# Editing a nanobody against a Rokubacteria multidrug transporter

The surface this nanobody covers combines largely hydrophobic strands, the face of a helix and the neighbouring loops, with an arginine and an aspartate adding charge. It belongs to a protein annotated as a multidrug transporter from unclassified Candidatus Rokubacteria.

The target sequence, possibly a single domain: MASILLVLTSSPASANGERALALSESLADQGHILTLCCLQDGVLLGSDRGPRESRSSLDRLLGRGARWVVLSEDLAARGLTLSSRAFPVDHAGVVALLAGAHDRVIGAL

The starting nanobody: QLQLVESGGGLVQAGGSMRLSCAASRNIIGVIVGWHRQAPGKQRELVAKIYNTVRSYADSVKGRFTISRDNTKNTVYLQMNSLKVEDTAVYYCAAFDLLTVELYWGQGTQVTVSS

The predicted pose of the binder on its target:
């Protein structure tokens, strides 16, 4: 069991976004504690603008204890509202998270 | 390792105001602090969160509730105005430490809004 930070920057509708979610679910199935840090188009995760499959994947991840962190500026730039299940941060918060006590940091760009 | 103590709850008439406090046992730099509430028979729901100057609110409380913090006192506040009976709940303080990746909960404080 490890604490893993996944940095997600691609839309959940993209090939990269789909692979990132598949990787995330595989890691959660292995019992790792995940933090999903969503930046850029990655903030579309969980939105109605994304695929149903990605929303379902997110629900499973959160149900397994994953933490969901989003950059507020990237939400605002896309006209998205913050989910009640997500933790909002500014750029300093992203830096703090990257510097945090994780066993692995994975850029799922 | 991070203890959270809520205070300020109690009984208030509808239309009234109340301020909740969440005192942290250490500084909250790099910590997202939020208020959640749970009414009887309902699931716990987010009310508000704060990190630095970034604030977010549930739709049901926007315009009525304000979250703020005082770093010198390691305390986060929830100012609740124009209270409604449906705001009646146990209010919990929660903290997510971005550096240690730990989530902490307080024991809660009861808020009761009477008509």
């Amino acid at each position: 069991m490890a604490s893993i930070l996944l940095v997600l920057t691609s839309s959940p509708a993209s090939a990269n976004g789909e692979r990132a979610l598949a990787l995330s679910e595989s890691l959660a199935d292995q019992g790792h504690i995940l933090t999903l840090c969503c930046l850029q188009d990655g903030v579309l995760l969980g939105s109605d603008r994304g695929p149903r499959e990605s929303r379902s994947s997110l629900d499973r991840l959160l149900g397994r204890g994953a933490r969901w962190v989003v950059l507020s500026e990237d939400l605002a730039a896309r006209g998205l509202t913050l989910s009640s299940r997500a933790f909002p941060v500014d750029h300093a918060g992203v830096v703090a998270l990257l510097a945090g006590a994780h066993d692995r940091v994975i850029g799922a760009l | 390792q991070l203890q959270l103590v809520e205070s300020g709850g109690g009984l208030v008439q509808a239309g009234g105001s109340m301020r909740l406090s969440c005192a942290a046992s250490r500084n909250i730099i790099g910590v997202i602090v939020g208020w959640h509430r749970q009414a009887p028979g309902k699931q716990r729901e987010l009310v508000a969160k704060i990190y630095n100057t970034v604030r977010s609110y549930a739709d049901s409380v926007k315009g009525r509730f304000t979250i703020s913090r005082d770093n010198t006192k390691n305390t986060v506040y929830l100012q609740m105005n124009s209270l409604k009976v449906e705001d009646t709940a146990v209010y919990y303080c929660a903290a997510f430490d971005l550096l240690t990746v730990e989530l902490y909960w307080g024991q809660g404080t009861q808020v009761t809004v009477s008509s």

Nothing here was measured: the structures are predicted, and every statement about binding is inferred from them.

At the start, the binder's CDR1 touches target Phe87, CDR2 follows the target from Ala86 to Gly93, and CDR3 reaches target Arg67 and the helix around Ala96. Each step edits the current lead, the best design so far, and is compared with it.

## Step 1: Tyr51Phe and Ser56Asp

In CDR2, Tyr51 rests on target Val89, Asp90 and Gly93, while Ser56 grazes target Leu82. With both edits, predicted affinity is higher, and this becomes the current lead. Phe51 keeps the same partners without the hydroxyl, and Asp56 sits more firmly against Leu82. Either edit could be responsible.

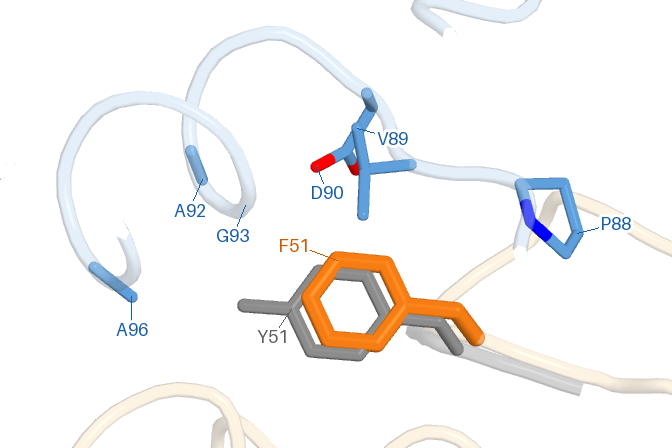
Tyr51Phe, with the old side chain gray, the new one orange and target residues, including Val89, Asp90 and Gly93, blue. Only one of the repeated predictions is pictured each time, with dashes for its possible hydrogen bonds; only those that persist from model to model count as bonds in the text.

## Step 2: Ile32Pro

Proline replaces Ile32 of CDR1, which lies against target strand residues Phe87, Pro88 and Val89. The variant ranks far worse and cannot be placed reliably on the target. Proline restricts the backbone and lacks an amide hydrogen, so it may distort CDR1.

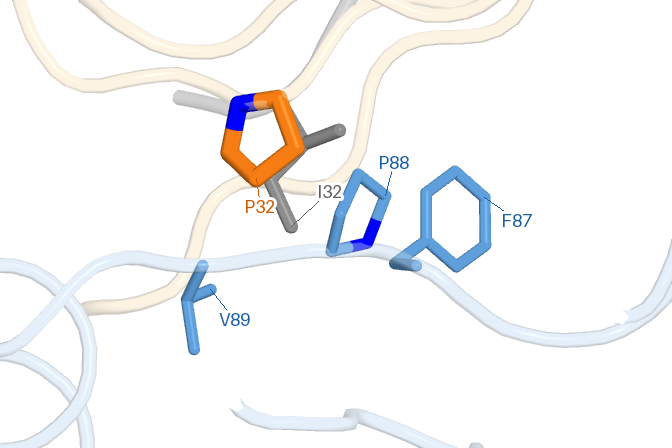
Ile32Pro beside target Phe87, Pro88 and Val89.

## Step 3: Leu98Val

This edit shortens Leu98 of CDR3, which bridges target Val89 and helix residues Gly93, Ala96 and Leu97. Predicted affinity is far lower, with no dependable binding geometry. Valine is also hydrophobic, but probably cannot reach as far between strand and helix.

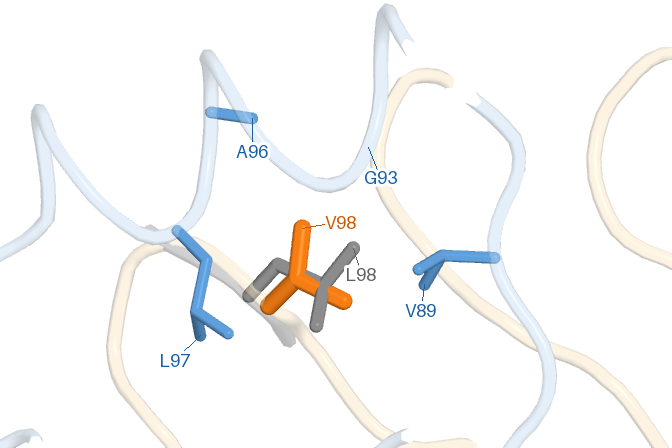
Leu98Val with target Val89, Gly93, Ala96 and Leu97.

## Step 4: Ile32Asn

The binder's Ile32, on the target strand from Phe87 to Val89, becomes a polar asparagine. The ranking is about the same, and the current lead stays. Asn32 still touches Phe87 and forms a hydrogen bond to the backbone of target Pro88. That bond may offset lost packing, both here and between binder Leu98 and target Ala96.

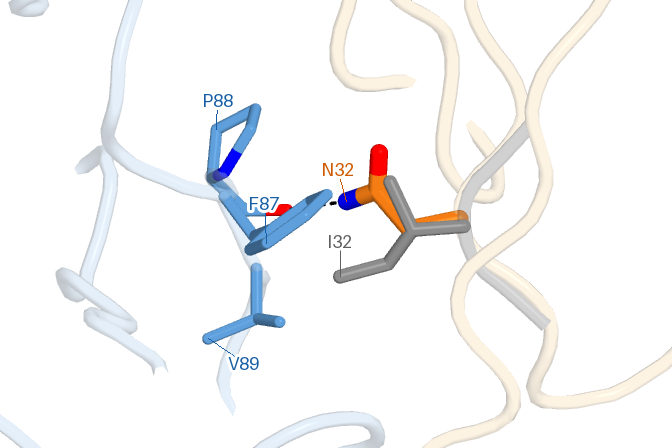
Ile32Asn beside target Phe87, Pro88 and Val89.

## Step 5: Phe96Trp

Phe96 in CDR3 leans on target Arg67 and Phe87. Enlarging it to tryptophan is predicted to weaken binding. The new ring also reaches target Thr35 and Val69, but binder Ile32 loses target Pro88, and binder Leu98 loses target Val89 and Ala96. The extra bulk seems to gain contacts by displacing its neighbours.

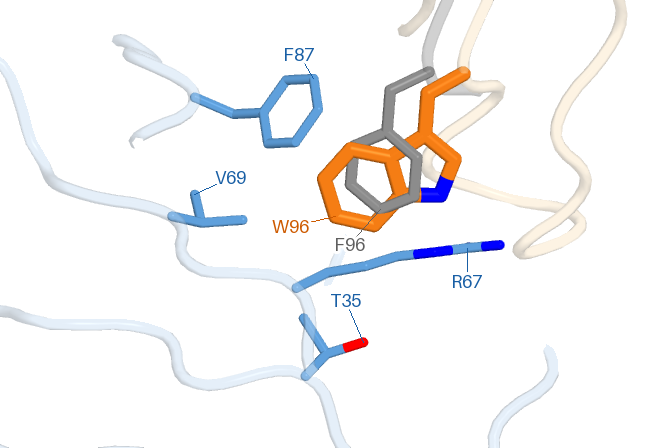
Phe96Trp among target Thr35, Arg67, Val69 and Phe87.

## Step 6: Phe96Glu

Glutamate now replaces the same binder ring, next to target Arg67 and Phe87. This design ranks far worse and yields no trustworthy model of the complex. A salt bridge to the arginine is conceivable, but probably cannot repay the loss of aromatic packing and the cost of burying a charge.

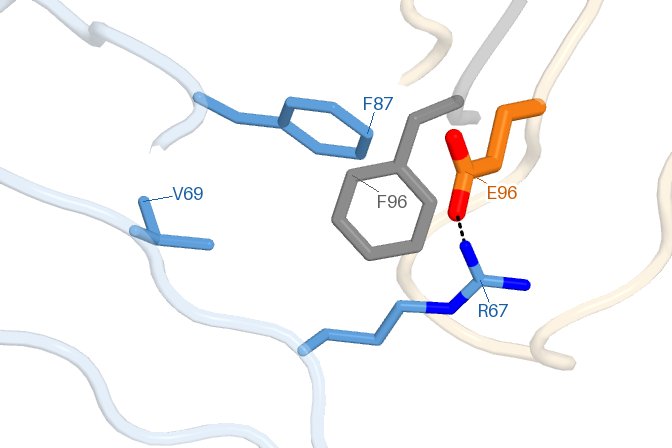
Phe96Glu with target Arg67, Val69 and Phe87.

## Step 7: Asn52Lys

Asn52 of CDR2, hydrogen-bonded to target Asp90, becomes lysine. Predicted affinity is essentially unchanged, and the edit is not kept. Lys52 only brushes target Asp90 and Ala92. Either the original bond contributes little or a loose charge attraction makes up for it.

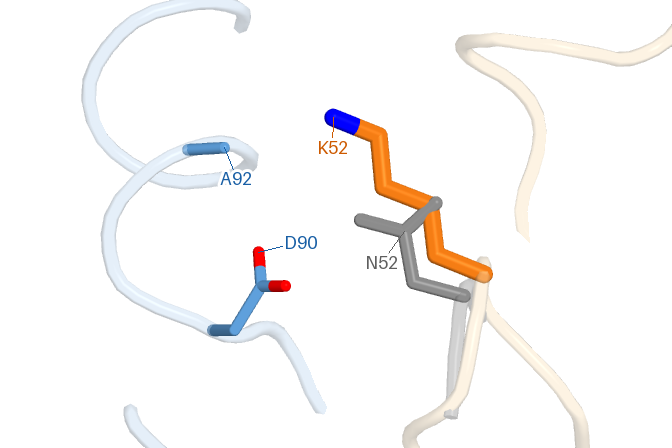
Asn52Lys near target Asp90 and Ala92.

## Step 8: Val54Lys

Val54 in CDR2 contacts target Ser72 and Pro88. With lysine there, the design ranks worse. Lys54 merely skims Ser72, and binder Lys49 loses its hydrogen bond to the backbone of target Ser84. A flexible, charged chain appears to cover Pro88 less well than a branched hydrophobic one.

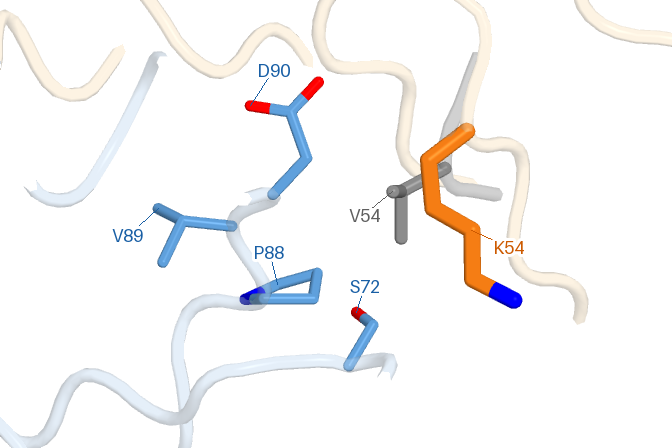
Val54Lys with target Ser72, Pro88, Val89 and Asp90.

## Step 9: Gly30Asn

Asparagine replaces Gly30, a CDR1 residue with no consistent target contact. Predicted affinity is much higher, and the edit joins the current lead. Asn30 meets Ala96 on the target helix. Elsewhere, binder Lys49 gains contact with target Leu82 and a hydrogen bond to the backbone of target Ser83, while binder Leu103 reaches target Arg67. Replacing a flexible glycine may steady CDR1 and help seat the whole nanobody.

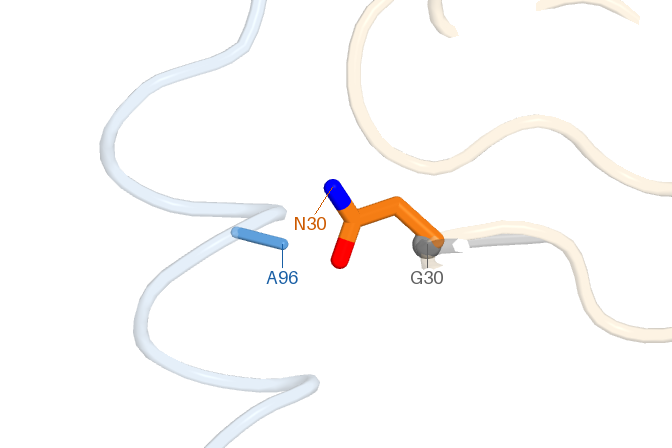
Gly30Asn beside target Ala96.

## Step 10: Val54Ile

The binder's Val54, against target Ser72 and Pro88, grows by one carbon. The edit is predicted to strengthen binding and is carried forward. Ile54 retains both partners and extends to target Val89 and Asp90, although binder Asn52 packs less closely on Asp90. Isoleucine probably fills space that valine leaves open.

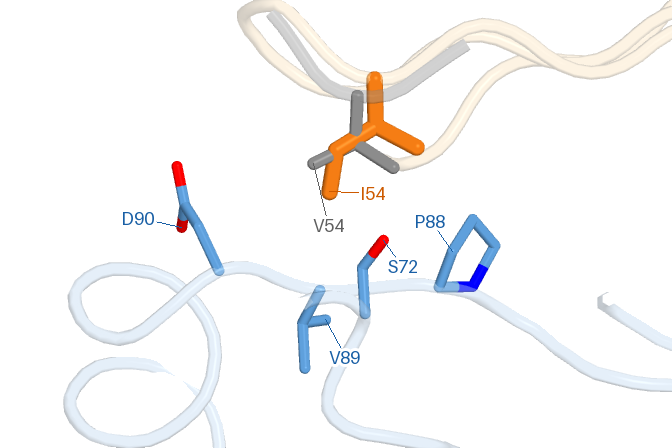
Val54Ile with target Ser72, Pro88, Val89 and Asp90.

## Step 11: Ile54Tyr

Tyrosine takes the place of binder Ile54, which spans target Ser72, Pro88, Val89 and Asp90. Predicted affinity is lower. Tyr54 holds only Ser72, and binder Leu99 loses target Ala99. The long, flat ring apparently fits poorly where a compact aliphatic chain sits well.

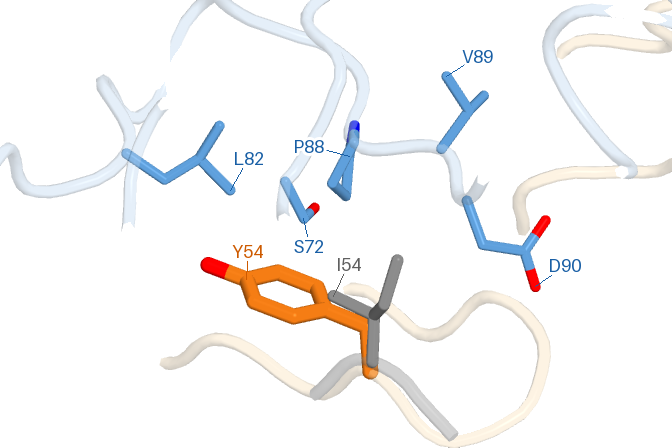
Ile54Tyr among target Ser72, Leu82, Pro88, Val89 and Asp90.

## Step 12: Ile32Leu and Phe96Gly

Both edited residues touch target Phe87, with binder Ile32 also on target Pro88 and binder Phe96 on target Arg67. The pair ranks far worse. Leu32 keeps its partners, but Gly96 hardly reaches Phe87. Binder Phe51 and Leu98 pick up contact with Phe87, while other contacts disappear, including that of binder Asn30 with target Ala96. Losing the ring is a plausible cause, though the edits are not tested separately.

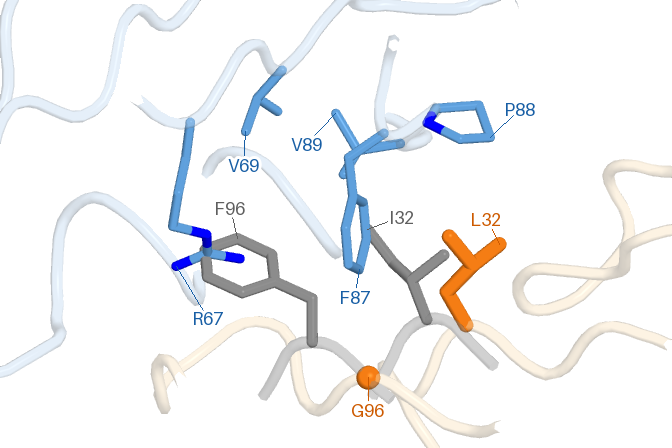
Ile32Leu and Phe96Gly with target Arg67, Val69, Phe87, Pro88 and Val89.

## Step 13: Val101Tyr

Val101 in CDR3 bonds through its backbone to target Arg67 and nestles against the target loop from Gly100 to His102. Tyrosine here is predicted to weaken binding. It keeps His102, touches target Leu97 and hydrogen-bonds to that residue's backbone, but gives up the Arg67 bond. Binder Leu98 and Leu99 also lose some helix contact, suggesting that the large ring shifts CDR3.

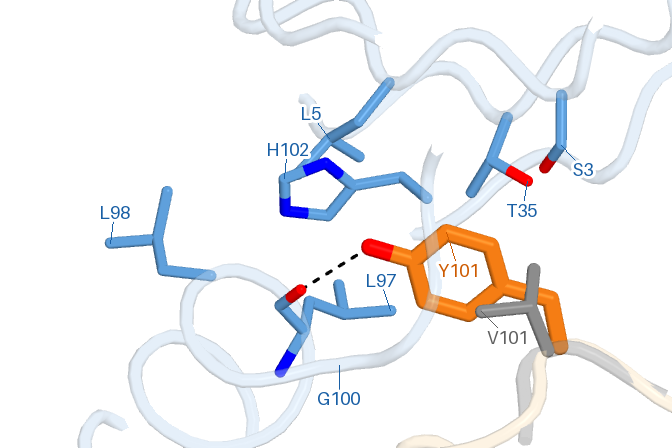
Val101Tyr among target residues including Leu97, Gly100 and His102.

## Step 14: Asp56Tyr

Asp56 of CDR2, resting on target loop residue Leu82, becomes tyrosine. The design ranks about level with the current lead, which is retained. Tyr56 adds contact with target Ser84, while binder Lys49 loses Leu82 and its bond to target Ser83. The gain and losses may cancel.

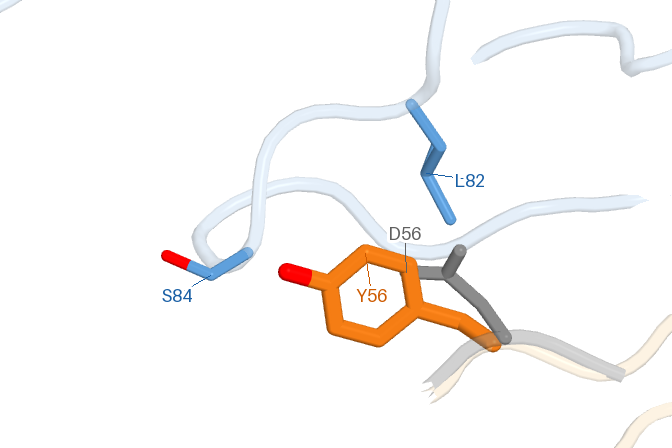
Asp56Tyr beside target Leu82 and Ser84.

## Step 15: Ile32Pro and Leu99Ile

Binder Ile32 touches target Phe87 and Pro88. Leu99 in CDR3 lies on target Ala96 and Ala99 and shares a backbone hydrogen bond with target Ala101. Editing both lowers predicted affinity. Pro32 loses Pro88 and Ile99 loses Ala99, though the backbone bond survives. Proline may again strain CDR1, but its share of the loss is uncertain, since the current lead has changed since step 2 and another edit accompanies it.

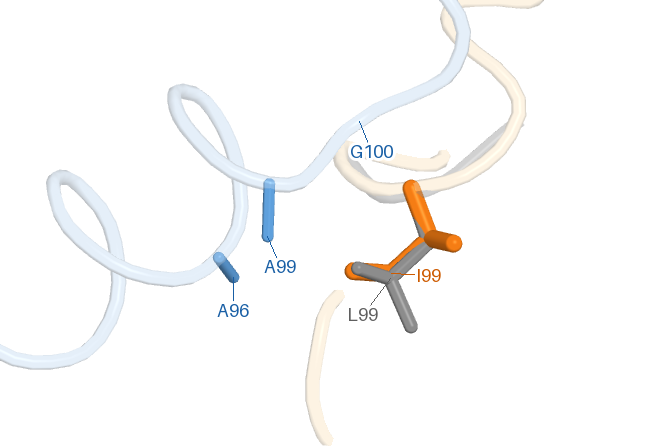
Leu99Ile with target Ala96, Ala99 and Gly100.

## Step 16: Asn52His

Histidine replaces binder Asn52, the hydrogen-bond partner of target Asp90. Predicted affinity holds steady, and the current lead keeps asparagine. His52 both bonds to Asp90 and rests against it, so it seems to do much the same job.

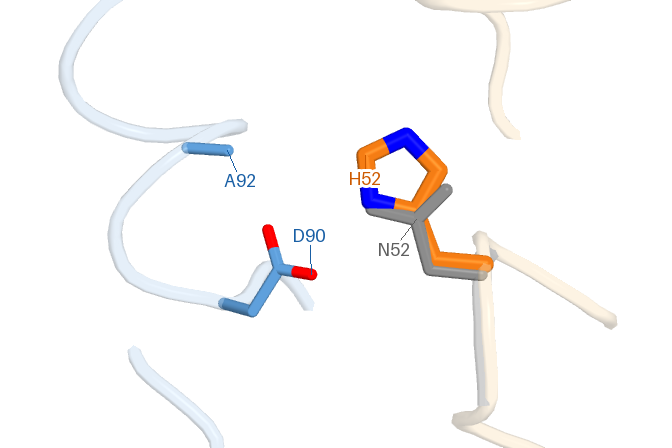
Asn52His near target Asp90 and Ala92.

## Step 17: Ile32Leu and Glu102Arg

Binder Ile32 sits on target Phe87 and Pro88, and Glu102 of CDR3 makes only glancing contact with target Arg67. The double edit ranks worse. Both new residues have the same contacts as the old, but binder Leu99 loses target Ala99, and binder Val101 loses target Gly100 and Ala101. A positive charge near Arg67 could disturb CDR3, although leucine's different shape may also contribute.

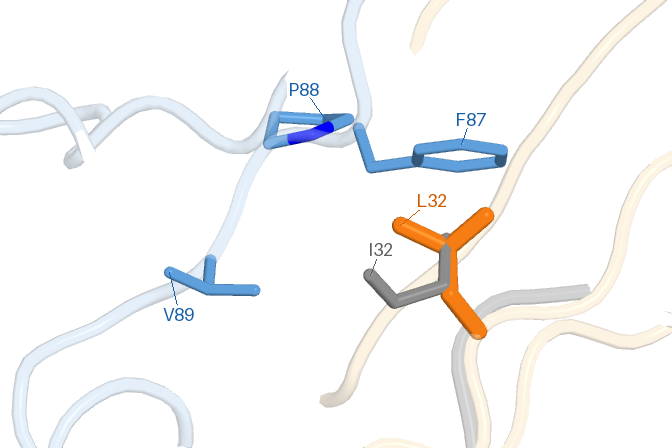
Ile32Leu beside target Phe87, Pro88 and Val89.

## Step 18: Ile32Val

This edit trims one carbon from binder Ile32, which contacts target Phe87 and Pro88. The ranking hardly moves, and isoleucine stays. Val32 touches only Phe87, which suggests that packing on Pro88 from this position is dispensable.

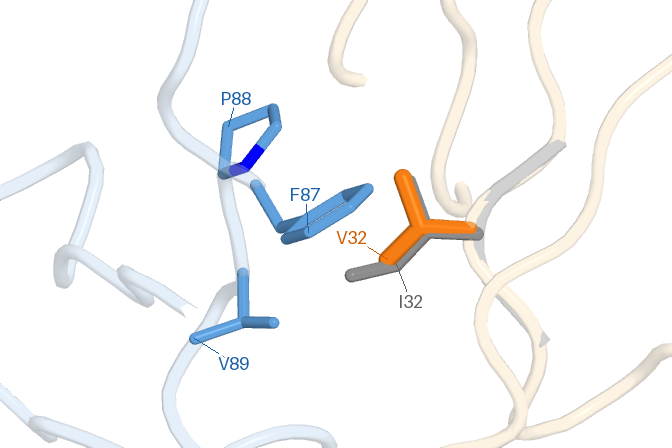
Ile32Val beside target Phe87, Pro88 and Val89.

## The final design: Gly30Asn, Tyr51Phe, Val54Ile and Ser56Asp

The best design overall is the one from step 10. It ranks far better than the start, and its interface is predicted with confidence.

Its sequence: QLQLVESGGGLVQAGGSMRLSCAASRNIINVIVGWHRQAPGKQRELVAKIFNTIRDYADSVKGRFTISRDNTKNTVYLQMNSLKVEDTAVYYCAAFDLLTVELYWGQGTQVTVSS

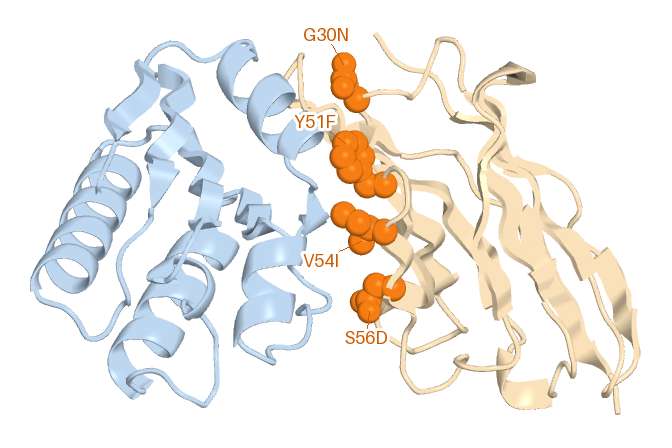
The final complex, with the target pale blue, the binder pale orange and the side chains that differ from the start as orange spheres.

## What this target wants from a binder

The predictions favor closely fitted hydrophobic side chains at the centre of the site. Binder Phe96 covers target Arg67 and Phe87, binder Leu98 reaches between strand and helix, and binder Phe51 lies over target Val89 and Gly93. At binder position 54, isoleucine suits the surface around target Pro88 best of the residues tried.

Around that centre, they favor asparagine over glycine at binder position 30, facing target Ala96. Hydrogen bonds link binder Lys49 to the target's loop backbone, and the backbones of binder Leu99 and Val101 to target Ala101 and Arg67. Other binder positions allow more choice: 52 accepts asparagine, histidine or lysine, 56 aspartate or tyrosine, and 32 isoleucine, valine or asparagine.

In the binder, the predictions disfavor proline at 32, lysine or tyrosine at 54, glutamate or tryptophan at 96, valine at 98 and tyrosine at 101. Glycine at 96, leucine at 32, isoleucine at 99 and arginine at 102 appear only in pairs that rank worse, so their individual effects remain open. On this surface, a larger side chain is best judged by whether the neighbouring contacts survive it.